# Sequence changes in a nanobody against a Luteimonas surface-adhesin E family protein

The target was a surface-adhesin E family protein from Luteimonas.

Target sequence: MTRLPPLLASLALLVTVAHTAQAARWLHVATTPGETVVEIDADAISGSGEQVQVWVRYLFGPDAGRVVAGQVAHQAVTLTRVDCGTRSSGVLESGYHDASGRVLRRQAYDAPRMEPIRQGSTMEAVAEQVCG

Starting nanobody, numbered sequentially along the chain: QVQLQESGGGSVQAGGSLKLSCAASGRSLSTAIMGWFRQAPGQDREFVATISWIGSTKYADSVKGRFTISRDNAKNTGYLQMNSLKPEDTAVYYCAAEVFDTRLSAPFDHYWGQGTQVTVSS

Structure prediction before any mutation:
Amino acid sequence: MTRLPPLLASLALLVTVAHTAQAARWLHVATTPGETVVEIDADAISGSGEQVQVWVRYLFGPDAGRVVAGQVAHQAVTLTRVDCGTRSSGVLESGYHDASGRVLRRQAYDAPRMEPIRQGSTMEAVAEQVCG
Amino acid sequence: QVQLQESGGGSVQAGGSLKLSCAASGRSLSTAIMGWFRQAPGQDREFVATISWIGSTKYADSVKGRFTISRDNAKNTGYLQMNSLKPEDTAVYYCAAEVFDTRLSAPFDHYWGQGTQVTVSS
Repeated sequence: MTRLPPLLASLALLVTVAHTAQAARWLHVATTPGETVVEIDADAISGSGEQVQVWVRYLFGPDAGRVVAGQVAHQAVTLTRVDCGTRSSGVLESGYHDASGRVLRRQAYDAPRMEPIRQGSTMEAVAEQVCG
Repeated sequence: QVQLQESGGGSVQAGGSLKLSCAASGRSLSTAIMGWFRQAPGQDREFVATISWIGSTKYADSVKGRFTISRDNAKNTGYLQMNSLKPEDTAVYYCAAEVFDTRLSAPFDHYWGQGTQVTVSS
């Protein structure tokens, strides 16, 4: 009696898990003098009127990684609130990630400290994209 | 809020030396990346040098071997030592800093100084 190997069931599970995942669509917003790339998740802008929330990603240059919890972070991601009426912004959640995107540290805040958006800042560039 | 103030610019004959300073106020720059850029009339601002928080340096090819970037975290100040100056080094020199709050409340911002003139005559 020869039995067929049960390999086909394992293959089907891997395919279905991969198909349900979707990556954020990152829109380039600015590149800083230090070659940090600033992007937003254009598909996940929420809120209405004068207050919006947007995910912002900061991709550090190869020599610009930061030590966080004893490891080198090559990117940061923030959930940022922008008040388009007052021209202010604050952070609701932030995280440091390694080069592969693995989370090294994450923090969430009950209420953001809203501060004026400085002329020439990366947050001014973000506001220009999300405040229409 | 960070302010950067350059000093040490001026006029010098070719072959001479100048040392630029960039004094920061408002926040410690001990974890910042500091840099120098320059802009000659009619040209785009160009990279000159950077120094990371761990002291790693990078230079434009046109200044390698002649310029040295450094920092003194106790004085919250960056420096650019410029030796063997040439007329093509004539420009406004700008200090820059990229500041990052390691506690994540404001993870990134960058700042420019107002510029200091360097003029190298033949």

All structures and binding outcomes were computed, and none was tested experimentally.

## Trial 1: R103E + S105R + P107V

In the binder's CDR3, R103 made a backbone hydrogen bond to target Y109, S105 grazed target V91 and Y109, and P107 rested on target T78. Predicted affinity was essentially unchanged, and the starting design was kept. The new arginine reached target Y109 and the A111 backbone but lay near the like-charged R113, while the other two positions lost steady contact. Gains and losses may have cancelled.

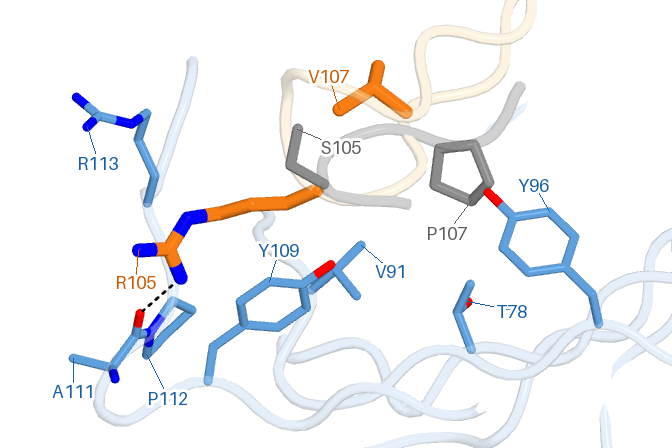
S105R and P107V near target T78, Y109 and R113, with old side chains gray, new ones orange and target residues blue. These views use one predicted model apiece and draw its polar contacts as dashes; some don't hold up in repeat predictions, and the text doesn't count them.

## Trial 2: F100L + D109G + Y111I

Binder F100 lay against target F60, R66 and Y96, while binder D109 and Y111 held target R118 through a salt bridge and packing, respectively. Predicted affinity decreased sharply. No reliable pose emerged, possibly because the charge pair and two aromatic rings were removed together.

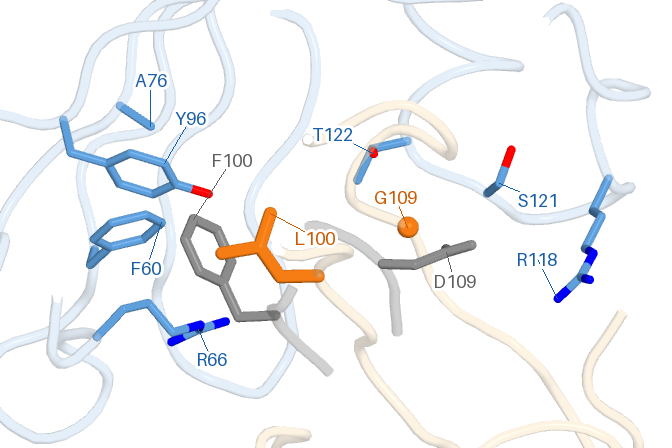
F100L and D109G with target F60, R66, Y96 and R118.

## Trial 3: I33L + E98Q + L104N

I33 in CDR1 touched target A64. In CDR3, E98 hydrogen-bonded to target T32, T36 and the G34 backbone, and L104 sat against target S94, Y96 and R105. The combination caused a large decrease in predicted affinity, and the binder could not be placed with confidence. Losing the carboxylate or making a packed leucine polar could each have contributed.

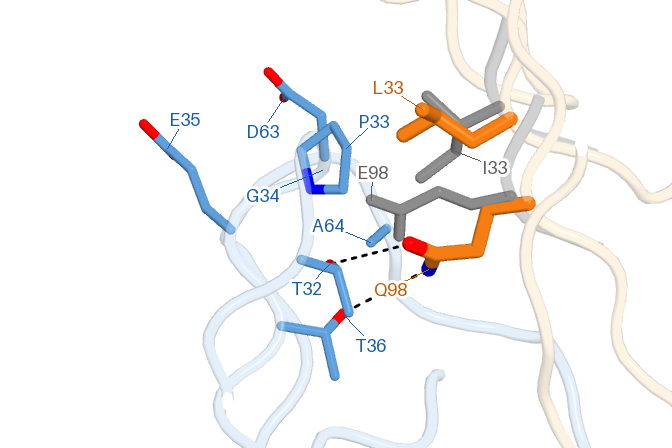
E98Q and I33L with target T32, G34, T36 and A64.

## Trial 4: T102G

T102 in CDR3 only brushed target Y96 and R105. With glycine there, predicted affinity decreased. The position made no steady contact, and binder E98 stopped packing against target G34. The added flexibility may have loosened the loop.

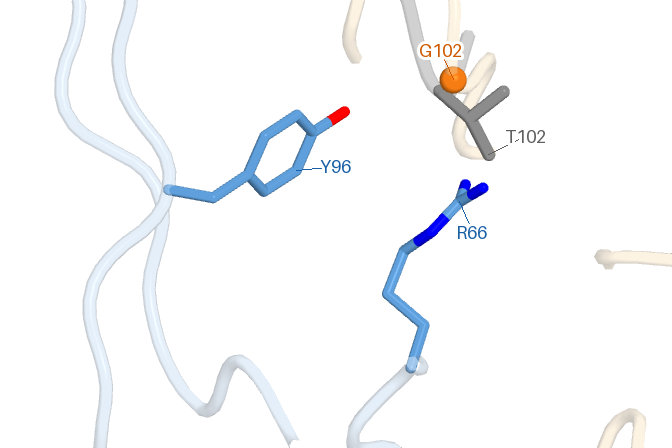
T102G beside target R66 and Y96.

## Trial 5: F100Y

This change added a hydroxyl to binder F100, whose ring met target F60, R66 and Y96. Predicted affinity decreased. Tyrosine kept the same partners, so the contacts did not explain the loss, although a polar group may be costly in this partly aromatic site.

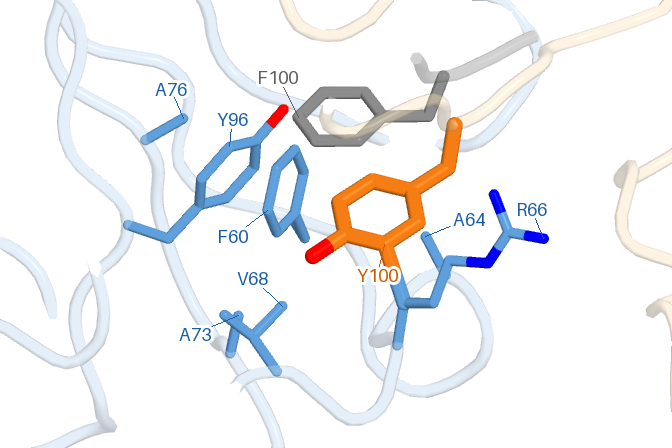
F100Y among target F60, R66 and Y96.

## Trial 6: K58M

K58 in CDR2 formed a salt bridge with target D63. Methionine brought a steep decrease in predicted affinity and left the pose uncertain. Because it is similar in length but neutral, the lost charge was the likely cause.

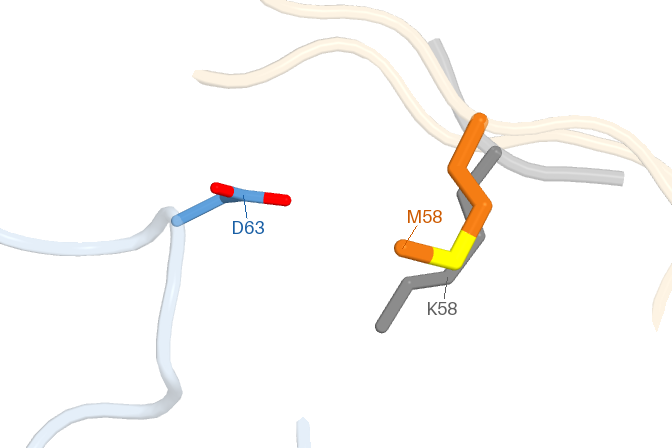
K58M next to target D63.

## Trial 7: E98D

This change shortened binder E98, the acid bonded to target T32, T36 and the G34 backbone. Predicted affinity increased, making this the best design so far. Aspartate kept the bonds to T32 and G34 and added packing against target P33. Elsewhere, binder F108 traded target T32 and T36 for A76 and Y96, and binder S105 settled against target Y109. The shorter acid probably let CDR3 seat more favorably.

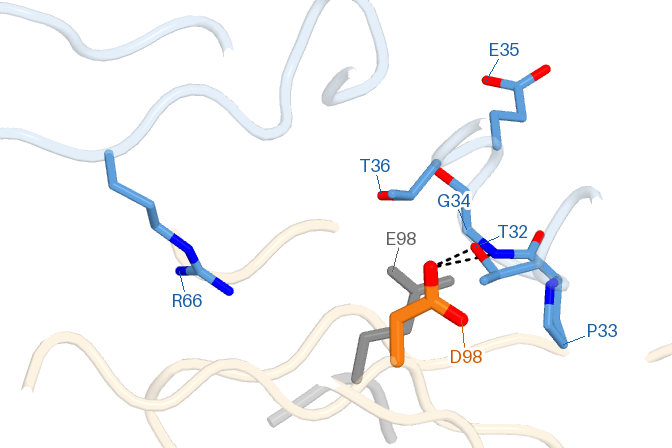
E98D with target T32, P33, G34 and T36.

## Trial 8: F100I + R103E + L104V

In the E98D design, binder F100 contacted target F60 and R66, binder R103 had no steady partner, and binder L104 lay on target G95, Y96 and R105. Predicted affinity increased greatly, and all three changes were carried forward with E98D.

The pose shifted. Binder I100 packed against target F60 and Y96 and made a backbone hydrogen bond to R66. The backbone of binder V104 bonded to target Y109, while binder E103 remained without a steady contact. Binder R27 gained a salt bridge to target E115, and CDR2 residues S52 and W53 reached target A64 and F60, respectively. The smaller, beta-branched side chains may have allowed a better fit, but no single change could be credited.

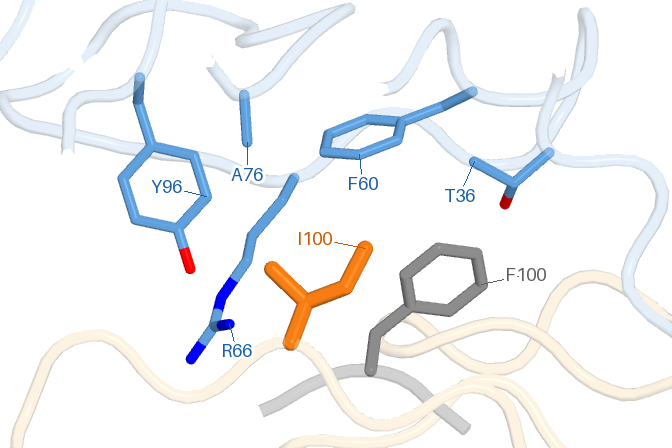
F100I with target F60, R66 and Y96.

## Trial 9: D98E + T102Y + A106G

In the best design so far, binder D98 bonded to target T32, G34 and T36. Binder T102 contacted target Y96 and Y109, and binder A106 touched target R113 and E115. A large decrease in predicted affinity followed. The glutamate gained a salt bridge to target R66 and the tyrosine reached target V68 and R105, but position 102 lost its backbone bond to Y109. Glycine made only light contact, and CDR2 lost packing on target F60 and A64. These losses apparently outweighed the gains.

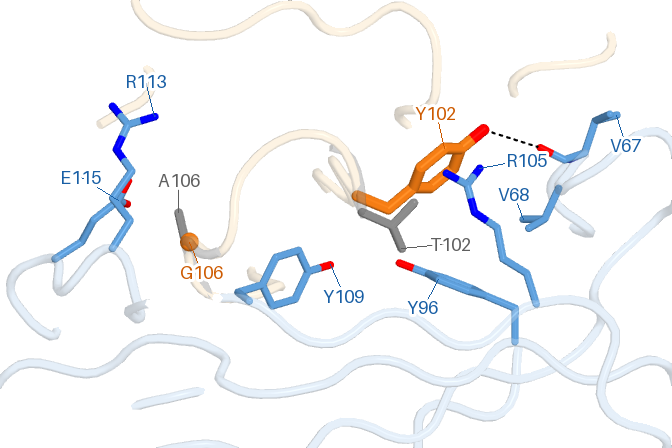
T102Y and A106G with target V68, Y96, R113 and E115.

## Trial 10: I33M

Binder I33 made only glancing contact with target G34, T36 and A64. Predicted affinity decreased markedly with methionine. It packed against A64, but the pose moved, breaking the bridge from binder R27 to target E115 and some CDR2 contacts. The longer side chain may have pushed the binder out of position.

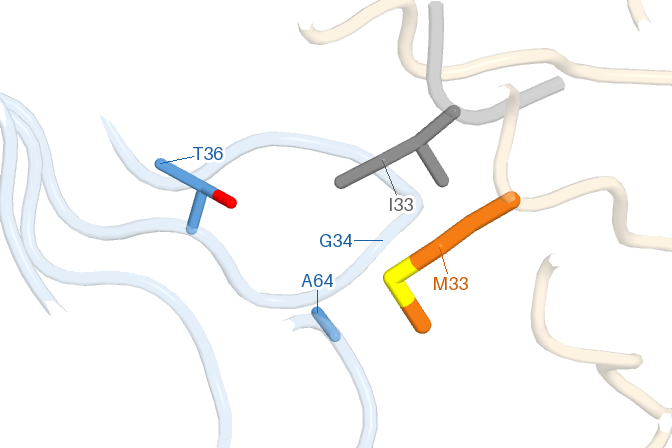
I33M near target G34, T36 and A64.

## Trial 11: W53S + D98E + V104L

W53 in CDR2 covered target F60, A64 and R66. Binder D98 bonded to target T32, G34 and T36, and binder V104 to target Y109. Together, the changes strongly decreased predicted affinity. In the altered pose, glutamate kept the hydrogen bonds, but serine and leucine hardly reached the target. Loss of the broad tryptophan ring was a plausible contributor, though it was not tested alone.

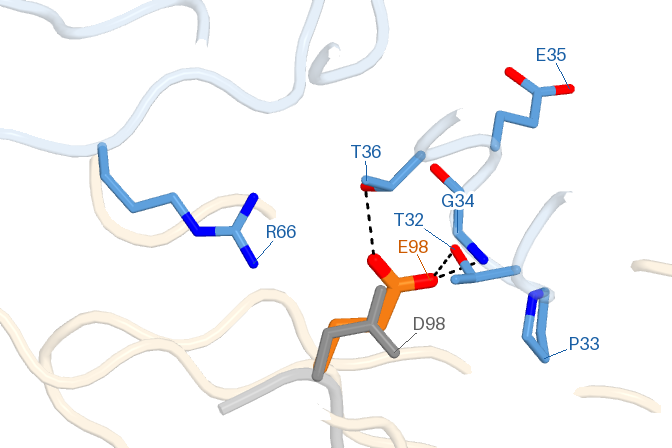
D98E with target T32, G34, T36 and R66.

## Trial 12: S105L + A106P + F108G

Binder S105 hydrogen-bonded to the target backbone at V91, A111 and R113. Its neighbor A106 met target R113 and E115, and binder F108 lay against target Y58, A76 and T78. Predicted affinity decreased substantially. The binder shifted, leucine touched target V91 and Y109 without the serine's bonds, and proline and glycine made little contact. Nonpolar packing apparently could not replace the lost bonds and ring.

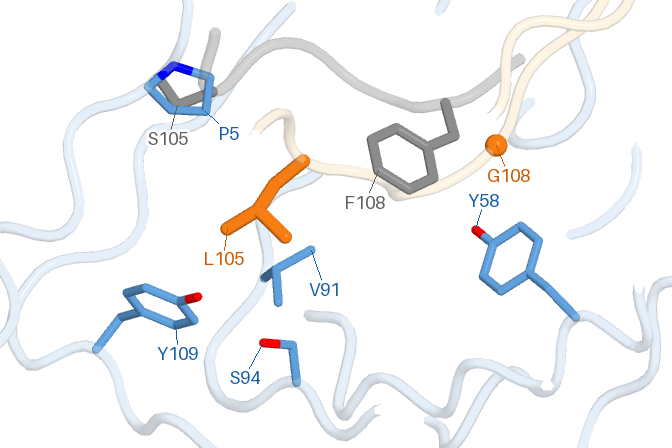
S105L and F108G near target Y58, V91 and Y109, with the old binder laid onto the new pose.

## Trial 13: A106P

Binder A106, which rested on target R113 and E115, was changed alone. The decrease in predicted affinity was large. Proline lay against target T78 and S94 in a shifted pose, and binder S105 lost its backbone pairing with target V91. Proline restricts the backbone and lacks an amide hydrogen, so it probably distorted this stretch.

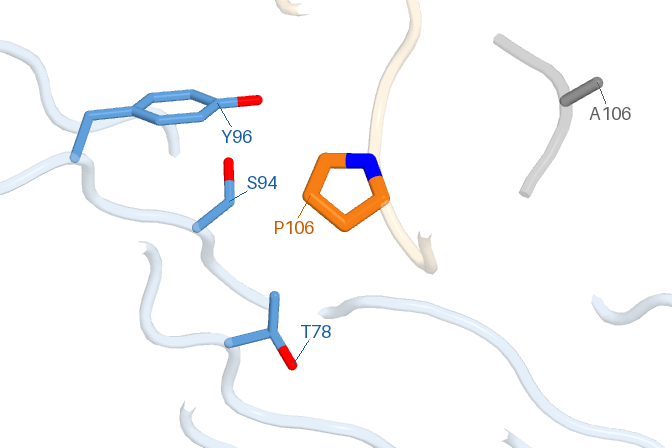
A106P near target T78, S94 and Y96, with the old binder laid onto the new pose.

## Trial 14: S105G + D109W + Y111K

Binder S105 paired with the target backbone, and binder Y111 leaned on target R118. Binder D109 formed a salt bridge with R118 and hydrogen bonds to target T122 and M123. Predicted affinity decreased steeply, and no dependable pose was found. Removing the acid while placing a lysine near the target's arginine was probably unfavorable.

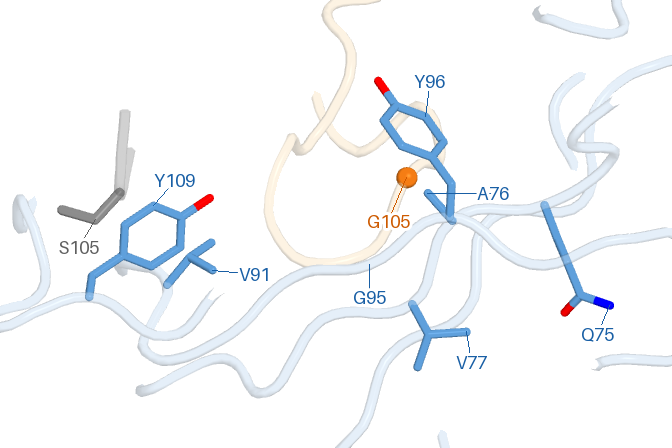
S105G near target V91, Y96 and Y109, with the variant laid onto the earlier design's pose.

## Trial 15: S105Q + P107V + D109Y

Binder P107 nestled against target S89, G90, E115 and M123, between the binder's hydrogen-bonding S105 and D109. Replacing all three greatly decreased predicted affinity and left the binding mode unresolved. Larger side chains at 105 and 109 may not have fitted where short polar ones bonded to the target backbone.

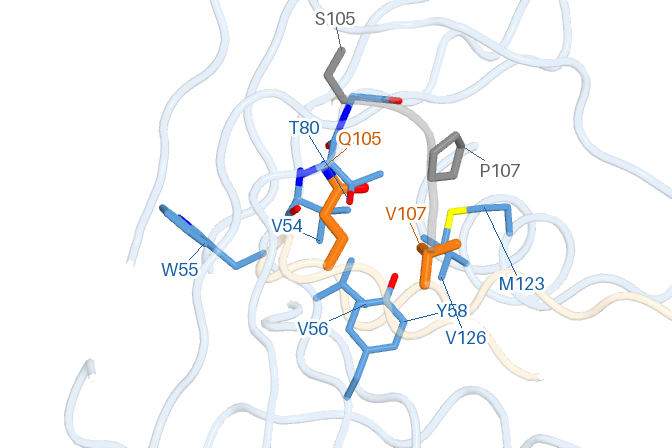
S105Q and P107V near target Y58, T80 and M123, with the variant laid onto the earlier design's pose.

## Trial 16: S52R + P107L + Y111L

Binder S52 touched target A64, binder P107 the target patch around G90, and binder Y111 target R118. Predicted affinity showed another large decrease. With no trustworthy pose, crowding by arginine or loss of proline's rigidity remained only possible explanations.

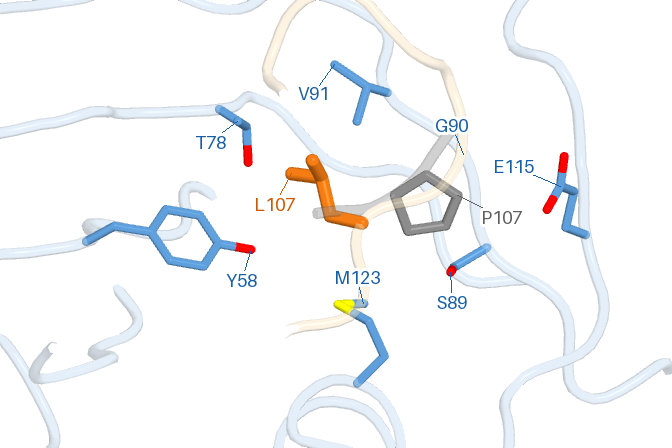
P107L with target S89, G90, E115 and M123.

## Trial 17: D98E + T102Y + V104G

Binder D98 bonded to target T32, G34 and T36, while the backbones of binder T102 and V104 both bonded to target Y109. Predicted affinity decreased sharply. Glutamate bridged to target R66 and tyrosine bonded to the target V67 backbone, but both bonds to Y109 disappeared, as did the bridge from binder R27 to target E115. The new contacts seemingly came at the expense of more useful ones.

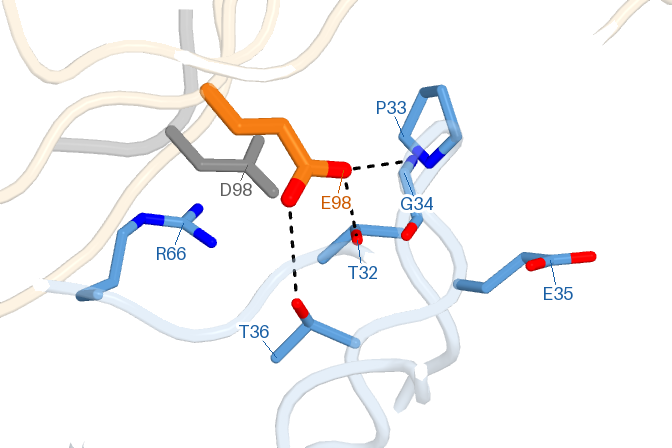
D98E beside target T32, G34, T36 and R66.

## Final design: E98D + F100I + R103E + L104V

The best design overall came from trial 8, with a confidently modelled interface and much higher predicted affinity than the start.

Final sequence: QVQLQESGGGSVQAGGSLKLSCAASGRSLSTAIMGWFRQAPGQDREFVATISWIGSTKYADSVKGRFTISRDNAKNTGYLQMNSLKPEDTAVYYCAADVIDTEVSAPFDHYWGQGTQVTVSS

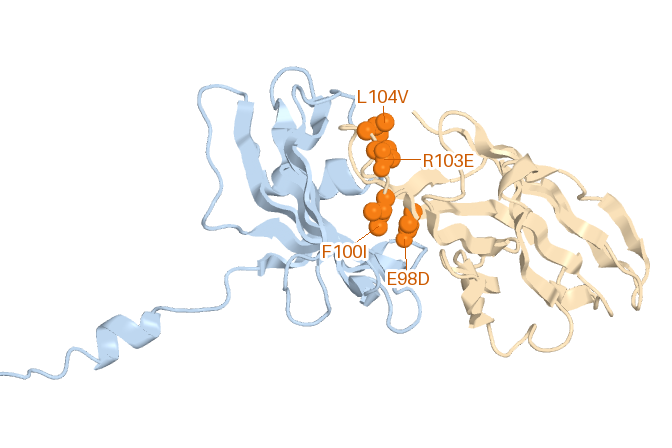
The whole final complex, with the target pale blue, the binder pale orange and side chains that differ from the start as orange spheres.

## What the predictions favored

CDR3 carried most of the interface. The predictions favored a short acid at binder position 98, facing target T32 to T36. Isoleucine at 100, against target F60 and Y96, was favored as a set with binder E103 and V104. Binder T102 and V104 supplied backbone bonds to target Y109.

The favored loop continued with a small polar S105 against the target backbone, compact A106 and P107, aromatic F108 on target Y58, and acidic D109, which joined H110 and Y111 around target R118. Of these, only A106 was changed alone. Outside CDR3, binder W53 provided aromatic packing, framework F37 and W112 met target P33, and the binder's basic R27 and K58 paired with target E115 and E35.

The predictions disfavored methionine at binder position 33 or 58, tyrosine at 100, glycine at 102 and proline at 106, each in the design where it was tried. Added side-chain contacts did not compensate when CDR3 lost its backbone hydrogen bonds in variants of the final design.